Engineer: The target is a DUF7344 domain-containing protein: MYEGIQGSQQDGHRIDELYEVLAHRRRRFVLYELYERDSHVSVSELVDALFAWEHRAGDEQTTRESIRASLVRSHLPRMERAGIVNYDAEANTVSLAPGESQTKQIRDLAISHARR

The starting nanobody is: QVQLQESGGGLVQPGGSLRLSCAASGFTIEGFIMGWFRQAPGKEREFVAASRGYSGRTNYADSVKGRFTISTDNAKNTVYLQMNSLNSGDTAVYYCAAAVFLSVRKFTPSSVDYWGQGTQVTVSS

Here is the predicted structure of the unmutated complex.
């Protein structure tokens, strides 16, 4: 009952945490932009990119202000807590945090969420 | 299951045109880098073109710039390669490819998450 489960529970909990963080499409999009640019990206640049993306997809009700609020108050803190990004709230910049092994795991989970 | 299915290959005369299609199923292409590689007999698989559909960012191999155009139709979940001014050096099997979490400038065979089965393009003299 107690043997060998603790390591499996920690791995399962981490995978579940990453899966939940990647469930929101805006959080996946932030990763797409960070990998595309391969550098520190300002919050304002992410807001502009998300706005353009969502309006191209037909979301007429989205505003830059609502995107910024969601990034600053919810998405970026969640992604930082999960170890996926470095979010510098003072500088308003974001960069990638994951190592090589975590990157593969994150890719697999993002692909899983893209399936419909 | 995830699949990439190419079509539109065939035999064409030098100077001719072809349009390749790659229909994706099992995932939505919008957030992915979609692209094309090709492999001639006895050669390594080489990059041709890449696109990130939501942003319009593209990258092309030098050998095809100005002749080939990659495009996407997110509603049809399909990526295209328009090939103009074909020559014998373009004869190859063309593979559709998809990757997440890359730049269009870093799209290499080792970074690809999904491959298509390939479609033959033959430019005959």
């Amino acid at each position: 009952m107690y043997e060998g489960i603790q390591g499996s529970q920690q791995d399962g909990h981490r995978i579940d945490e990453l899966y939940e963080v990647l469930a929101h499409r805006r959080r996946r999009f932030v990763l797409y932009e960070l990998y595309e640019r391969d550098s520190h990206v300002s919050v304002s640049e992410l807001v502009d990119a998300l706005f353009a993306w969502e309006h191209r997809a037909g979301d007429e009700q989205t505003t830059r202000e609502s995107i910024r609020a969601s990034l600053v108050r919810s998405h970026l803190p969640r992604m930082e807590r999960a170890g996926i990004v470095n979010y510098d709230a003072e500088a308003n910049t974001v960069s990638l945090a994951p190592g090589e092994s975590q990157t593969k795991q994150i890719r697999d989970l993002a692909i899983s969420h893209a399936r419909r | 299951q995830v699949q990439l299915q190419e079509s539109g290959g065939g035999l064409v005369q030098p100077g001719g045109s072809l349009r390749l299609s790659c229909a994706a199923s099992g995932f939505t292409i919008e957030g992915f880098i979609m692209g094309w590689f090709r492999q001639a007999p006895g050669k390594e698989r080489e990059f041709v073109a890449a696109s990130r559909g939501y942003s319009g960012r593209t990258n092309y191999a030098d050998s095809v710039k100005g002749r080939f155009t990659i495009s996407t139709d997110n509603a049809k979940n399909t990526v295209y390669l328009q090939m103009n001014s074909l020559n014998s050096g373009d004869t190859a099997v063309y593979y559709c490819a998809a990757a997440v979490f890359l730049s269009v400038r870093k799209f290499t065979p080792s970074s690809v998450d999904y491959w298509g089965q390939g479609t033959q393009v033959t430019v005959s003299s």

Analyst: All structures and binding effects here are computed, and none is tested experimentally.

Engineer: What does p.Phe101Lys, in the binder's CDR3, do?

Analyst: Predicted binding is greatly reduced. Phe101 nestles among the target's Leu31, Tyr32, Tyr35, Ile106, Arg107 and Ala110, whereas the mutant cannot be placed reliably. This largely hydrophobic pocket probably resists burying a charge.

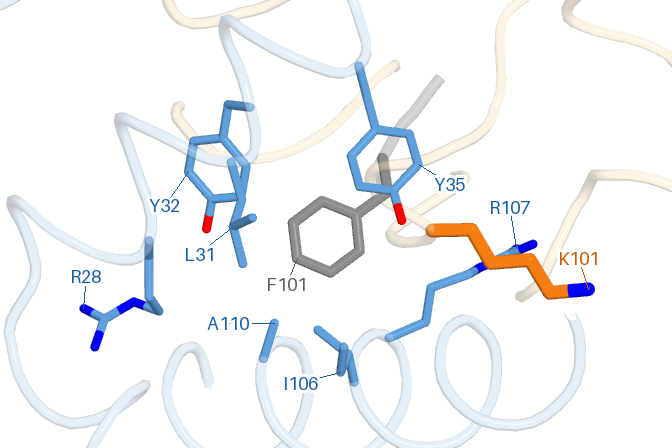
p.Phe101Lys overlaid on the earlier pose, with the old side chain gray, the new one orange and target residues, including Tyr32 and Tyr35, blue. Each close-up shows one of several predicted models, with close polar atoms joined by dashes; the discussion ignores those that don't recur across predictions.

Engineer: And p.Tyr54Pro, in CDR2?

Analyst: Predicted binding is essentially unchanged. Proline gives up the target's Tyr32 and Glu33 but keeps packing against Phe29 and Trp53, plus a backbone hydrogen bond to Arg56. New packing elsewhere may compensate.

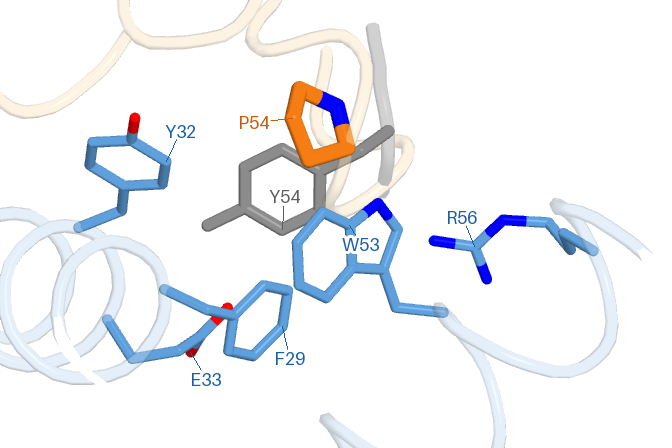
p.Tyr54Pro beside target Phe29, Glu33 and Trp53.

Engineer: What about p.Phe27Leu + p.Glu30Asp + p.Arg57Phe, across CDR1 and CDR2?

Analyst: The modelled interaction gets weaker. Position 27 stays marginal, the shorter Asp30 loses target Trp53, and Phe57 cannot keep arginine's salt bridge to target Glu33. Either loss could matter.

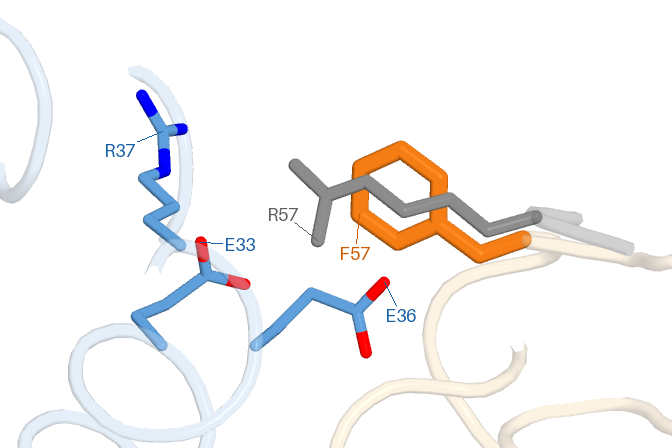
p.Arg57Phe beside target Glu33, Glu36 and Arg37.

Engineer: How does p.Ser111Tyr, in CDR3, fare?

Analyst: Predicted affinity is about the same. The position gains a backbone hydrogen bond to target Arg107, but binder Thr28 loses one to target Ala114, perhaps an even trade.

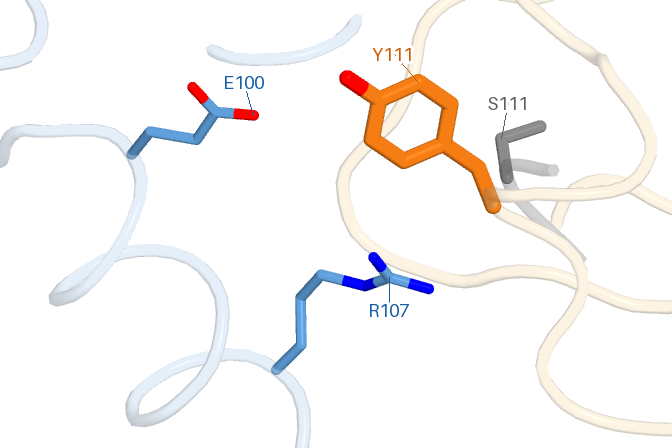
p.Ser111Tyr with target Glu100 and Arg107.

Engineer: What comes of p.Phe27Trp + p.Phe32Ile + p.Phe101Tyr, in CDR1 and CDR3?

Analyst: A predicted loss. Trp27 settles against target Ile111 and Ala114, Ile32 loses phenylalanine's light contact with them, and Tyr101 keeps the same pocket neighbours. No single replacement can be blamed from this mutant.

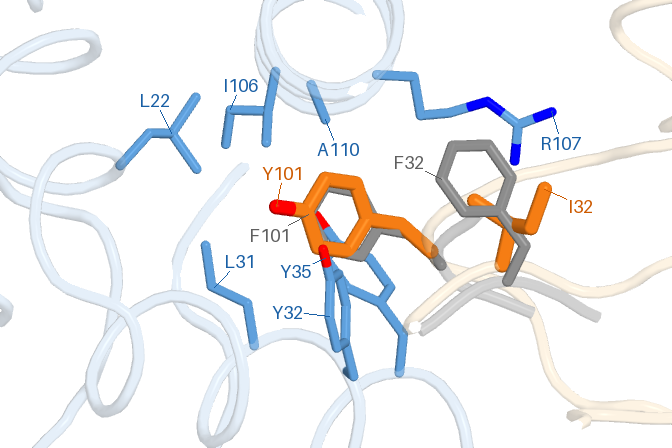
p.Phe32Ile + p.Phe101Tyr with target Leu31, Tyr32 and Tyr35.

Engineer: And p.Glu30Pro + p.Phe101Leu + p.Asp113Tyr, in the same loops?

Analyst: Predicted affinity is far lower. No dependable binding arrangement emerges, so the new contacts are unknown. Chemically, Pro30 cannot reproduce glutamate's hydrogen bond to target Trp53, nor Tyr113 aspartate's salt bridge to target Arg107.

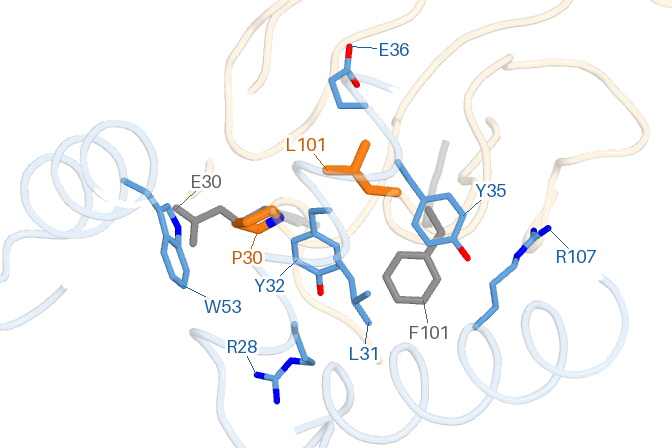
p.Glu30Pro + p.Phe101Leu overlaid on the earlier pose, with target Tyr32, Trp53 and Arg107.

Engineer: What does p.Leu102Val, in CDR3, do?

Analyst: Predicted binding is improved, and this mutant replaces the starting design as the current lead. Both side chains only graze target Tyr35 and Glu36. Binder Phe27 gains target Arg115 while Phe101 loses target Ala110, which leaves the improvement without a clear explanation.

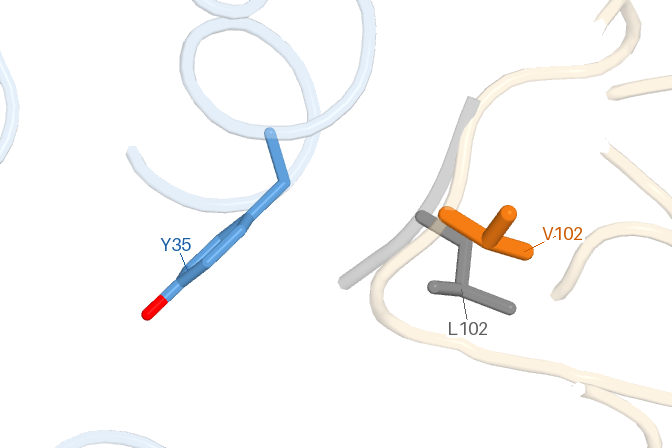
p.Leu102Val beside target Tyr35.

Engineer: What about p.Phe101Tyr alone on that background?

Analyst: The modelled interaction gets weaker, although tyrosine keeps the pocket contacts and adds target Leu31 and Ala110. Burying its polar hydroxyl may cost more than the packing returns.

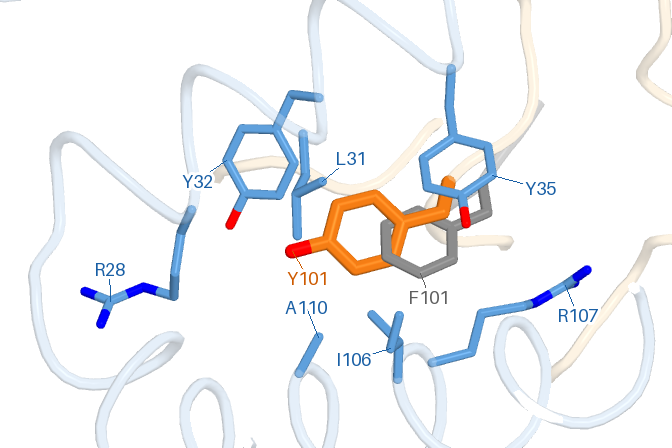
p.Phe101Tyr among target Leu31, Tyr35 and Ala110.

Engineer: And p.Phe32Gly, in CDR1?

Analyst: Predicted affinity is lower. The ring resting on target Ala114 disappears, and CDR2 contacts rearrange. Glycine may also loosen the loop.

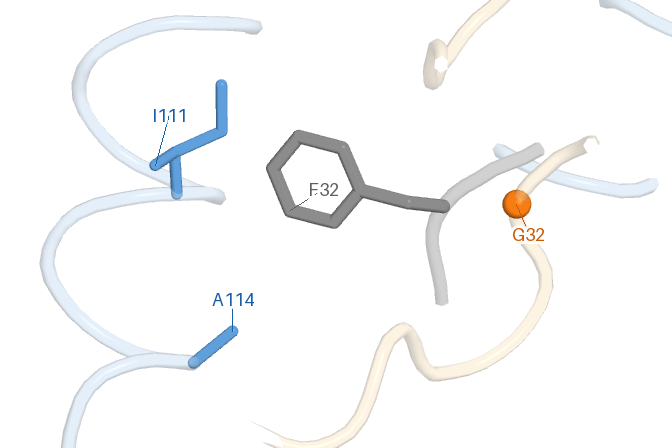
p.Phe32Gly beside target Ile111 and Ala114.

Engineer: How does p.Tyr54His + p.Phe101Gly + p.Ser103Gln, across CDR2 and CDR3, fare?

Analyst: It brings a large predicted loss. His54 loses target Glu33 and Trp53, Gly101 vacates the pocket, and Gln103 adds a hydrogen bond to target Asp38. The empty pocket is a likely cause, though it is not isolated here.

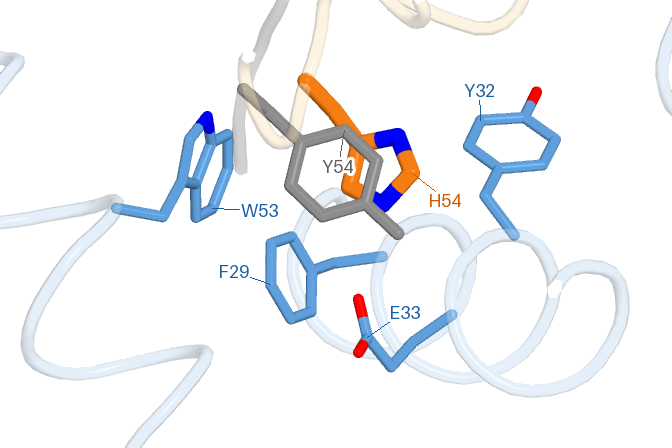
p.Tyr54His with target Phe29, Tyr32, Glu33 and Trp53.

Engineer: What happens with p.Ser103Arg?

Analyst: Predicted binding is reduced. Arginine still lies against target Glu36 and adds a salt bridge to Asp38. However, binder Glu30 loses its hydrogen bond to target Trp53, and Val100 leaves target Tyr32, so the extra bulk may shift the fit.

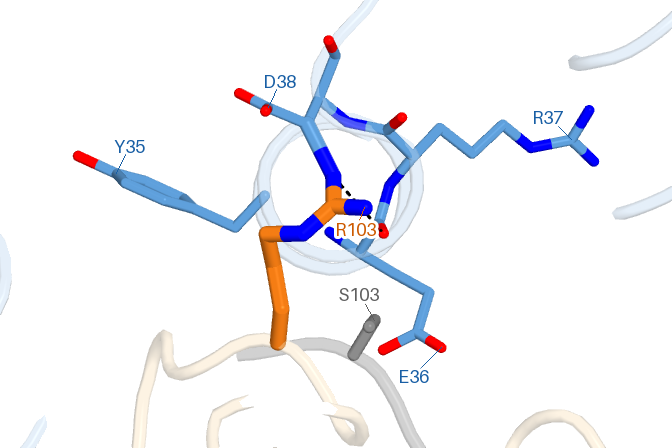
p.Ser103Arg beside target Glu36 and Asp38.

Engineer: And p.Gly26Arg + p.Val100Ile + p.Phe101Leu, in CDR1 and CDR3?

Analyst: The modelled interaction gets stronger, making this the current lead. Arg26, like glycine, only brushes target Arg115. Ile100 keeps target Tyr32 and Ile111 and trades Arg107 for Ala110, while Leu101 holds the pocket and adds target Leu31. The aliphatic pair may fit this hydrophobic surface better, but credit belongs to the whole set. Leucine at 101 is evidently tolerated here, despite its part in an earlier large predicted loss.

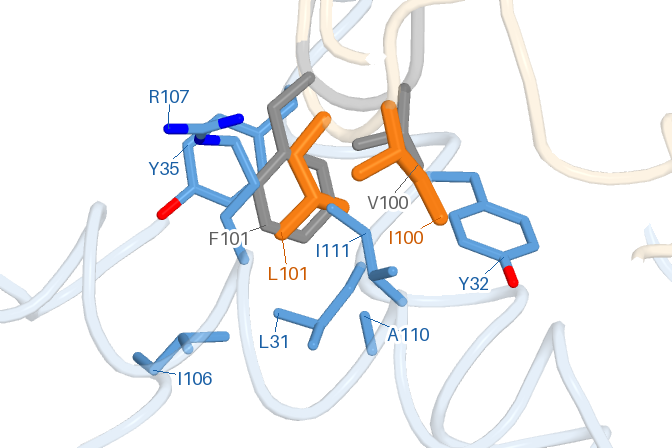
p.Val100Ile + p.Phe101Leu among target Leu31, Tyr32, Ala110 and Ile111.

Engineer: What about p.Gly31Asp + p.Ile33Val + p.Thr108Ser, also in CDR1 and CDR3?

Analyst: Predicted affinity holds steady. Where glycine only skims target Tyr32, Asp31 hydrogen-bonds to it and also meets target Ala114. Val33 loses a faint contact with target Glu36, and position 108 stays off the interface.

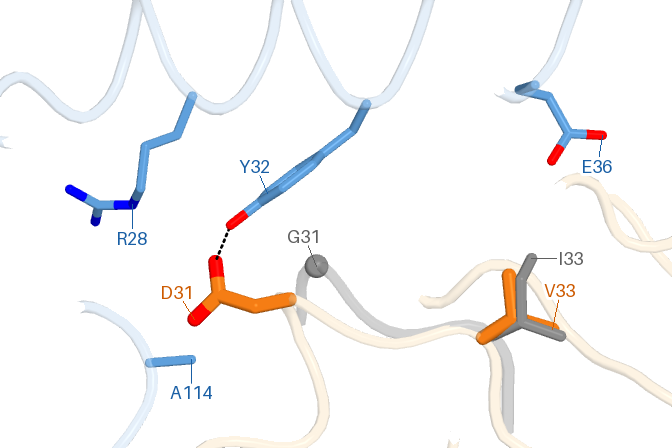
p.Gly31Asp + p.Ile33Val with target Tyr32, Glu36 and Ala114.

Engineer: And p.Glu30Met + p.Leu101Met + p.Tyr114Phe, in those loops again?

Analyst: That gives a predicted loss. Met30 still touches target Trp53 but forfeits the hydrogen bond to it and a salt bridge to target Arg25. Met101 loses target Tyr32, while Phe114 moves onto target Ile111. Their separate effects are unresolved.

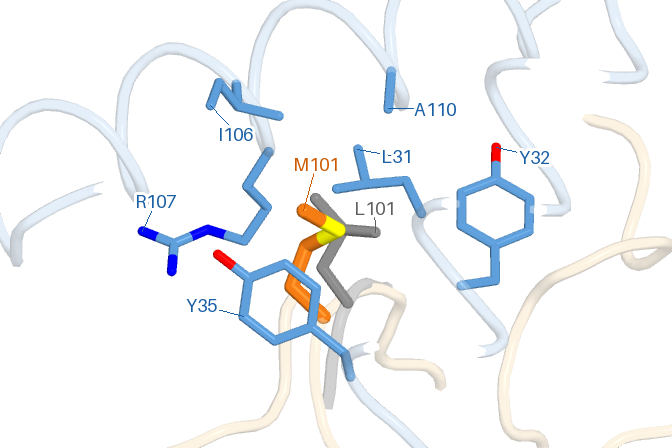
p.Leu101Met among target Leu31, Tyr32 and Tyr35.

Engineer: What does p.Gly31Asp do by itself?

Analyst: Predicted binding is effectively unchanged. The contacts with target Tyr32 and Ala114 form again, perhaps only repaying the cost of stripping water from aspartate.

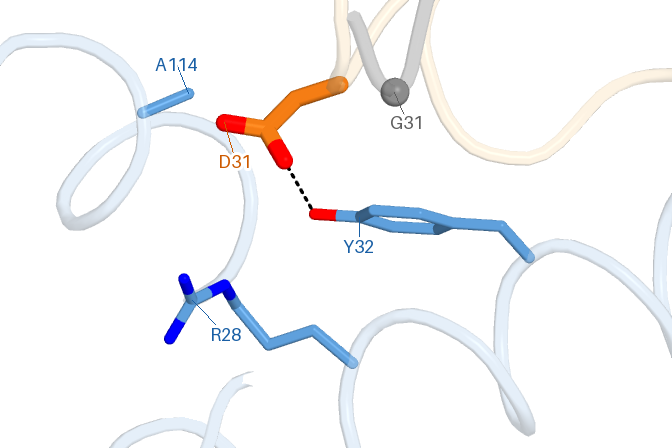
p.Gly31Asp beside target Arg28, Tyr32 and Ala114.

Engineer: How about p.Lys106Arg, in CDR3?

Analyst: There is no clear predicted gain or loss. Lys106 pairs with target Asp38 in the starting design, but in this background neither lysine nor arginine makes a lasting contact.

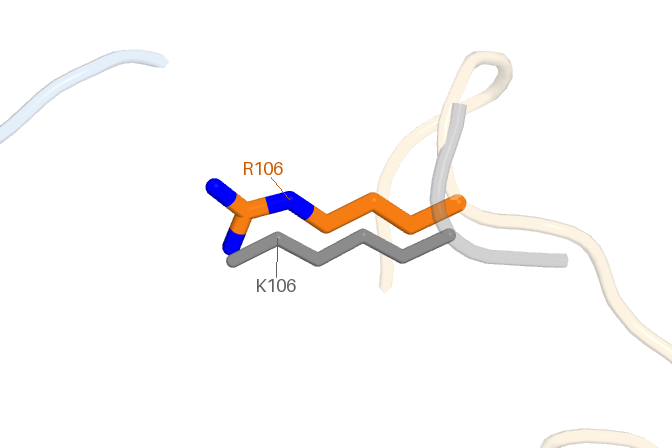
p.Lys106Arg, with no target residue near enough to draw.

Engineer: And p.Tyr54Trp, in CDR2?

Analyst: The modelled interaction stays about as strong. Tryptophan drops the hydrogen bonds to target Glu33 and Arg56, but keeps Phe29 and Trp53 and adds Tyr32. As with proline, that retained nonpolar packing may be enough.

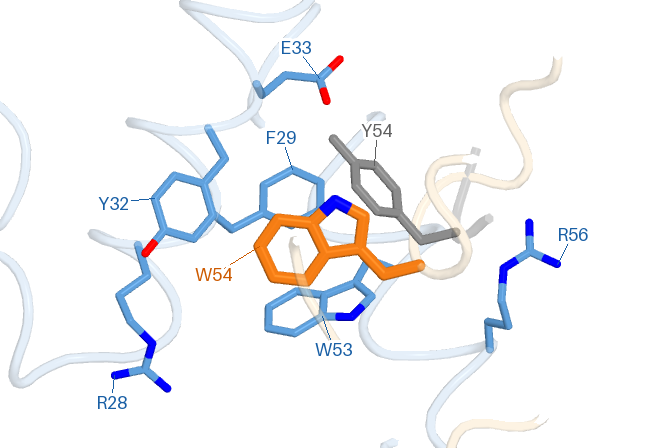
p.Tyr54Trp beside target Phe29, Tyr32 and Trp53.

Engineer: What comes of p.Val104Ile, in CDR3?

Analyst: Predicted affinity is similar. Isoleucine keeps the backbone hydrogen bond to target Glu36, which needs no particular side chain, and adds packing there. Binder Glu30 meanwhile loses target Trp53, possibly offsetting that.

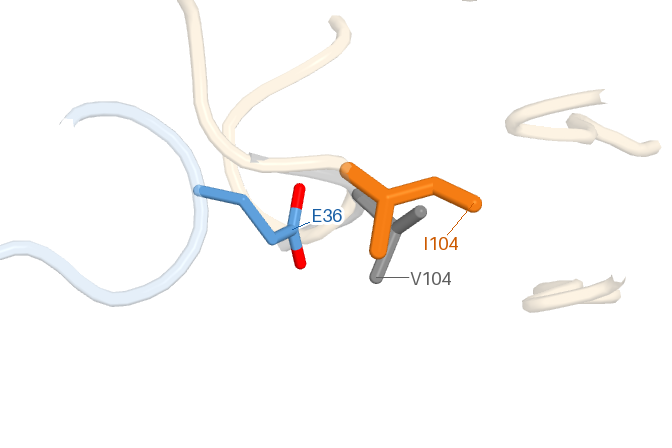
p.Val104Ile beside target Glu36.

Engineer: Which design is best overall?

Analyst: The one carrying p.Gly26Arg + p.Val100Ile + p.Phe101Leu + p.Leu102Val. Its predicted binding is greatly improved over the start, with moderate confidence in the modelled interface. Its sequence, numbered sequentially throughout rather than by an antibody scheme, is: QVQLQESGGGLVQPGGSLRLSCAASRFTIEGFIMGWFRQAPGKEREFVAASRGYSGRTNYADSVKGRFTISTDNAKNTVYLQMNSLNSGDTAVYYCAAAILVSVRKFTPSSVDYWGQGTQVTVSS

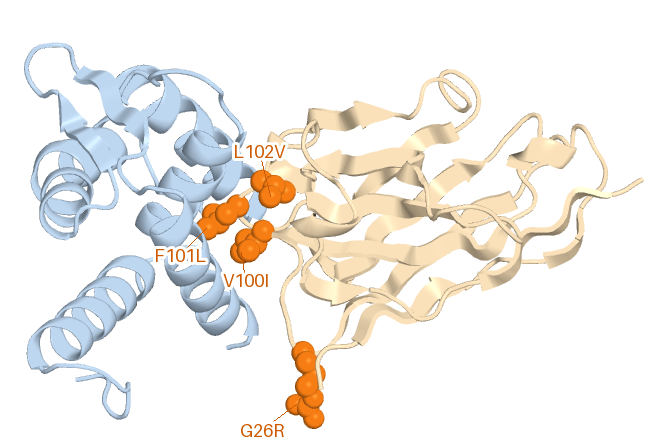
The final complex, with the target pale blue, the binder pale orange and the replaced side chains as orange spheres.

Engineer: So what does this target want from a binder?

Analyst: The predictions favor hydrophobic CDR3 side chains against its helices: Leu101 among target Leu31, Tyr32, Tyr35, Ile106 and Arg107, and Ile100 on target Tyr32, Ala110 and Ile111. Beside them, valine is preferred to leucine at 102. Binder Phe32 covers target Ala114, and position 54 accepts tyrosine, tryptophan or proline, each reaching target Phe29 and Trp53.

Polar contacts surround this core, though their individual worth is not isolated. Binder Glu30, Arg52 and Asp113 pair with the opposite charges of target Arg25, Glu36 and Arg107, respectively, and the backbones of binder Thr28 and Val104 bond to target Ala114 and Glu36.

The predictions disfavor lysine, tyrosine and probably glycine at binder position 101, glycine at 32 and arginine at 103. Extra hydrogen bonds or salt bridges from 31, 103 or 111 bring no predicted gain, so the fit of the hydrophobic core appears to matter more.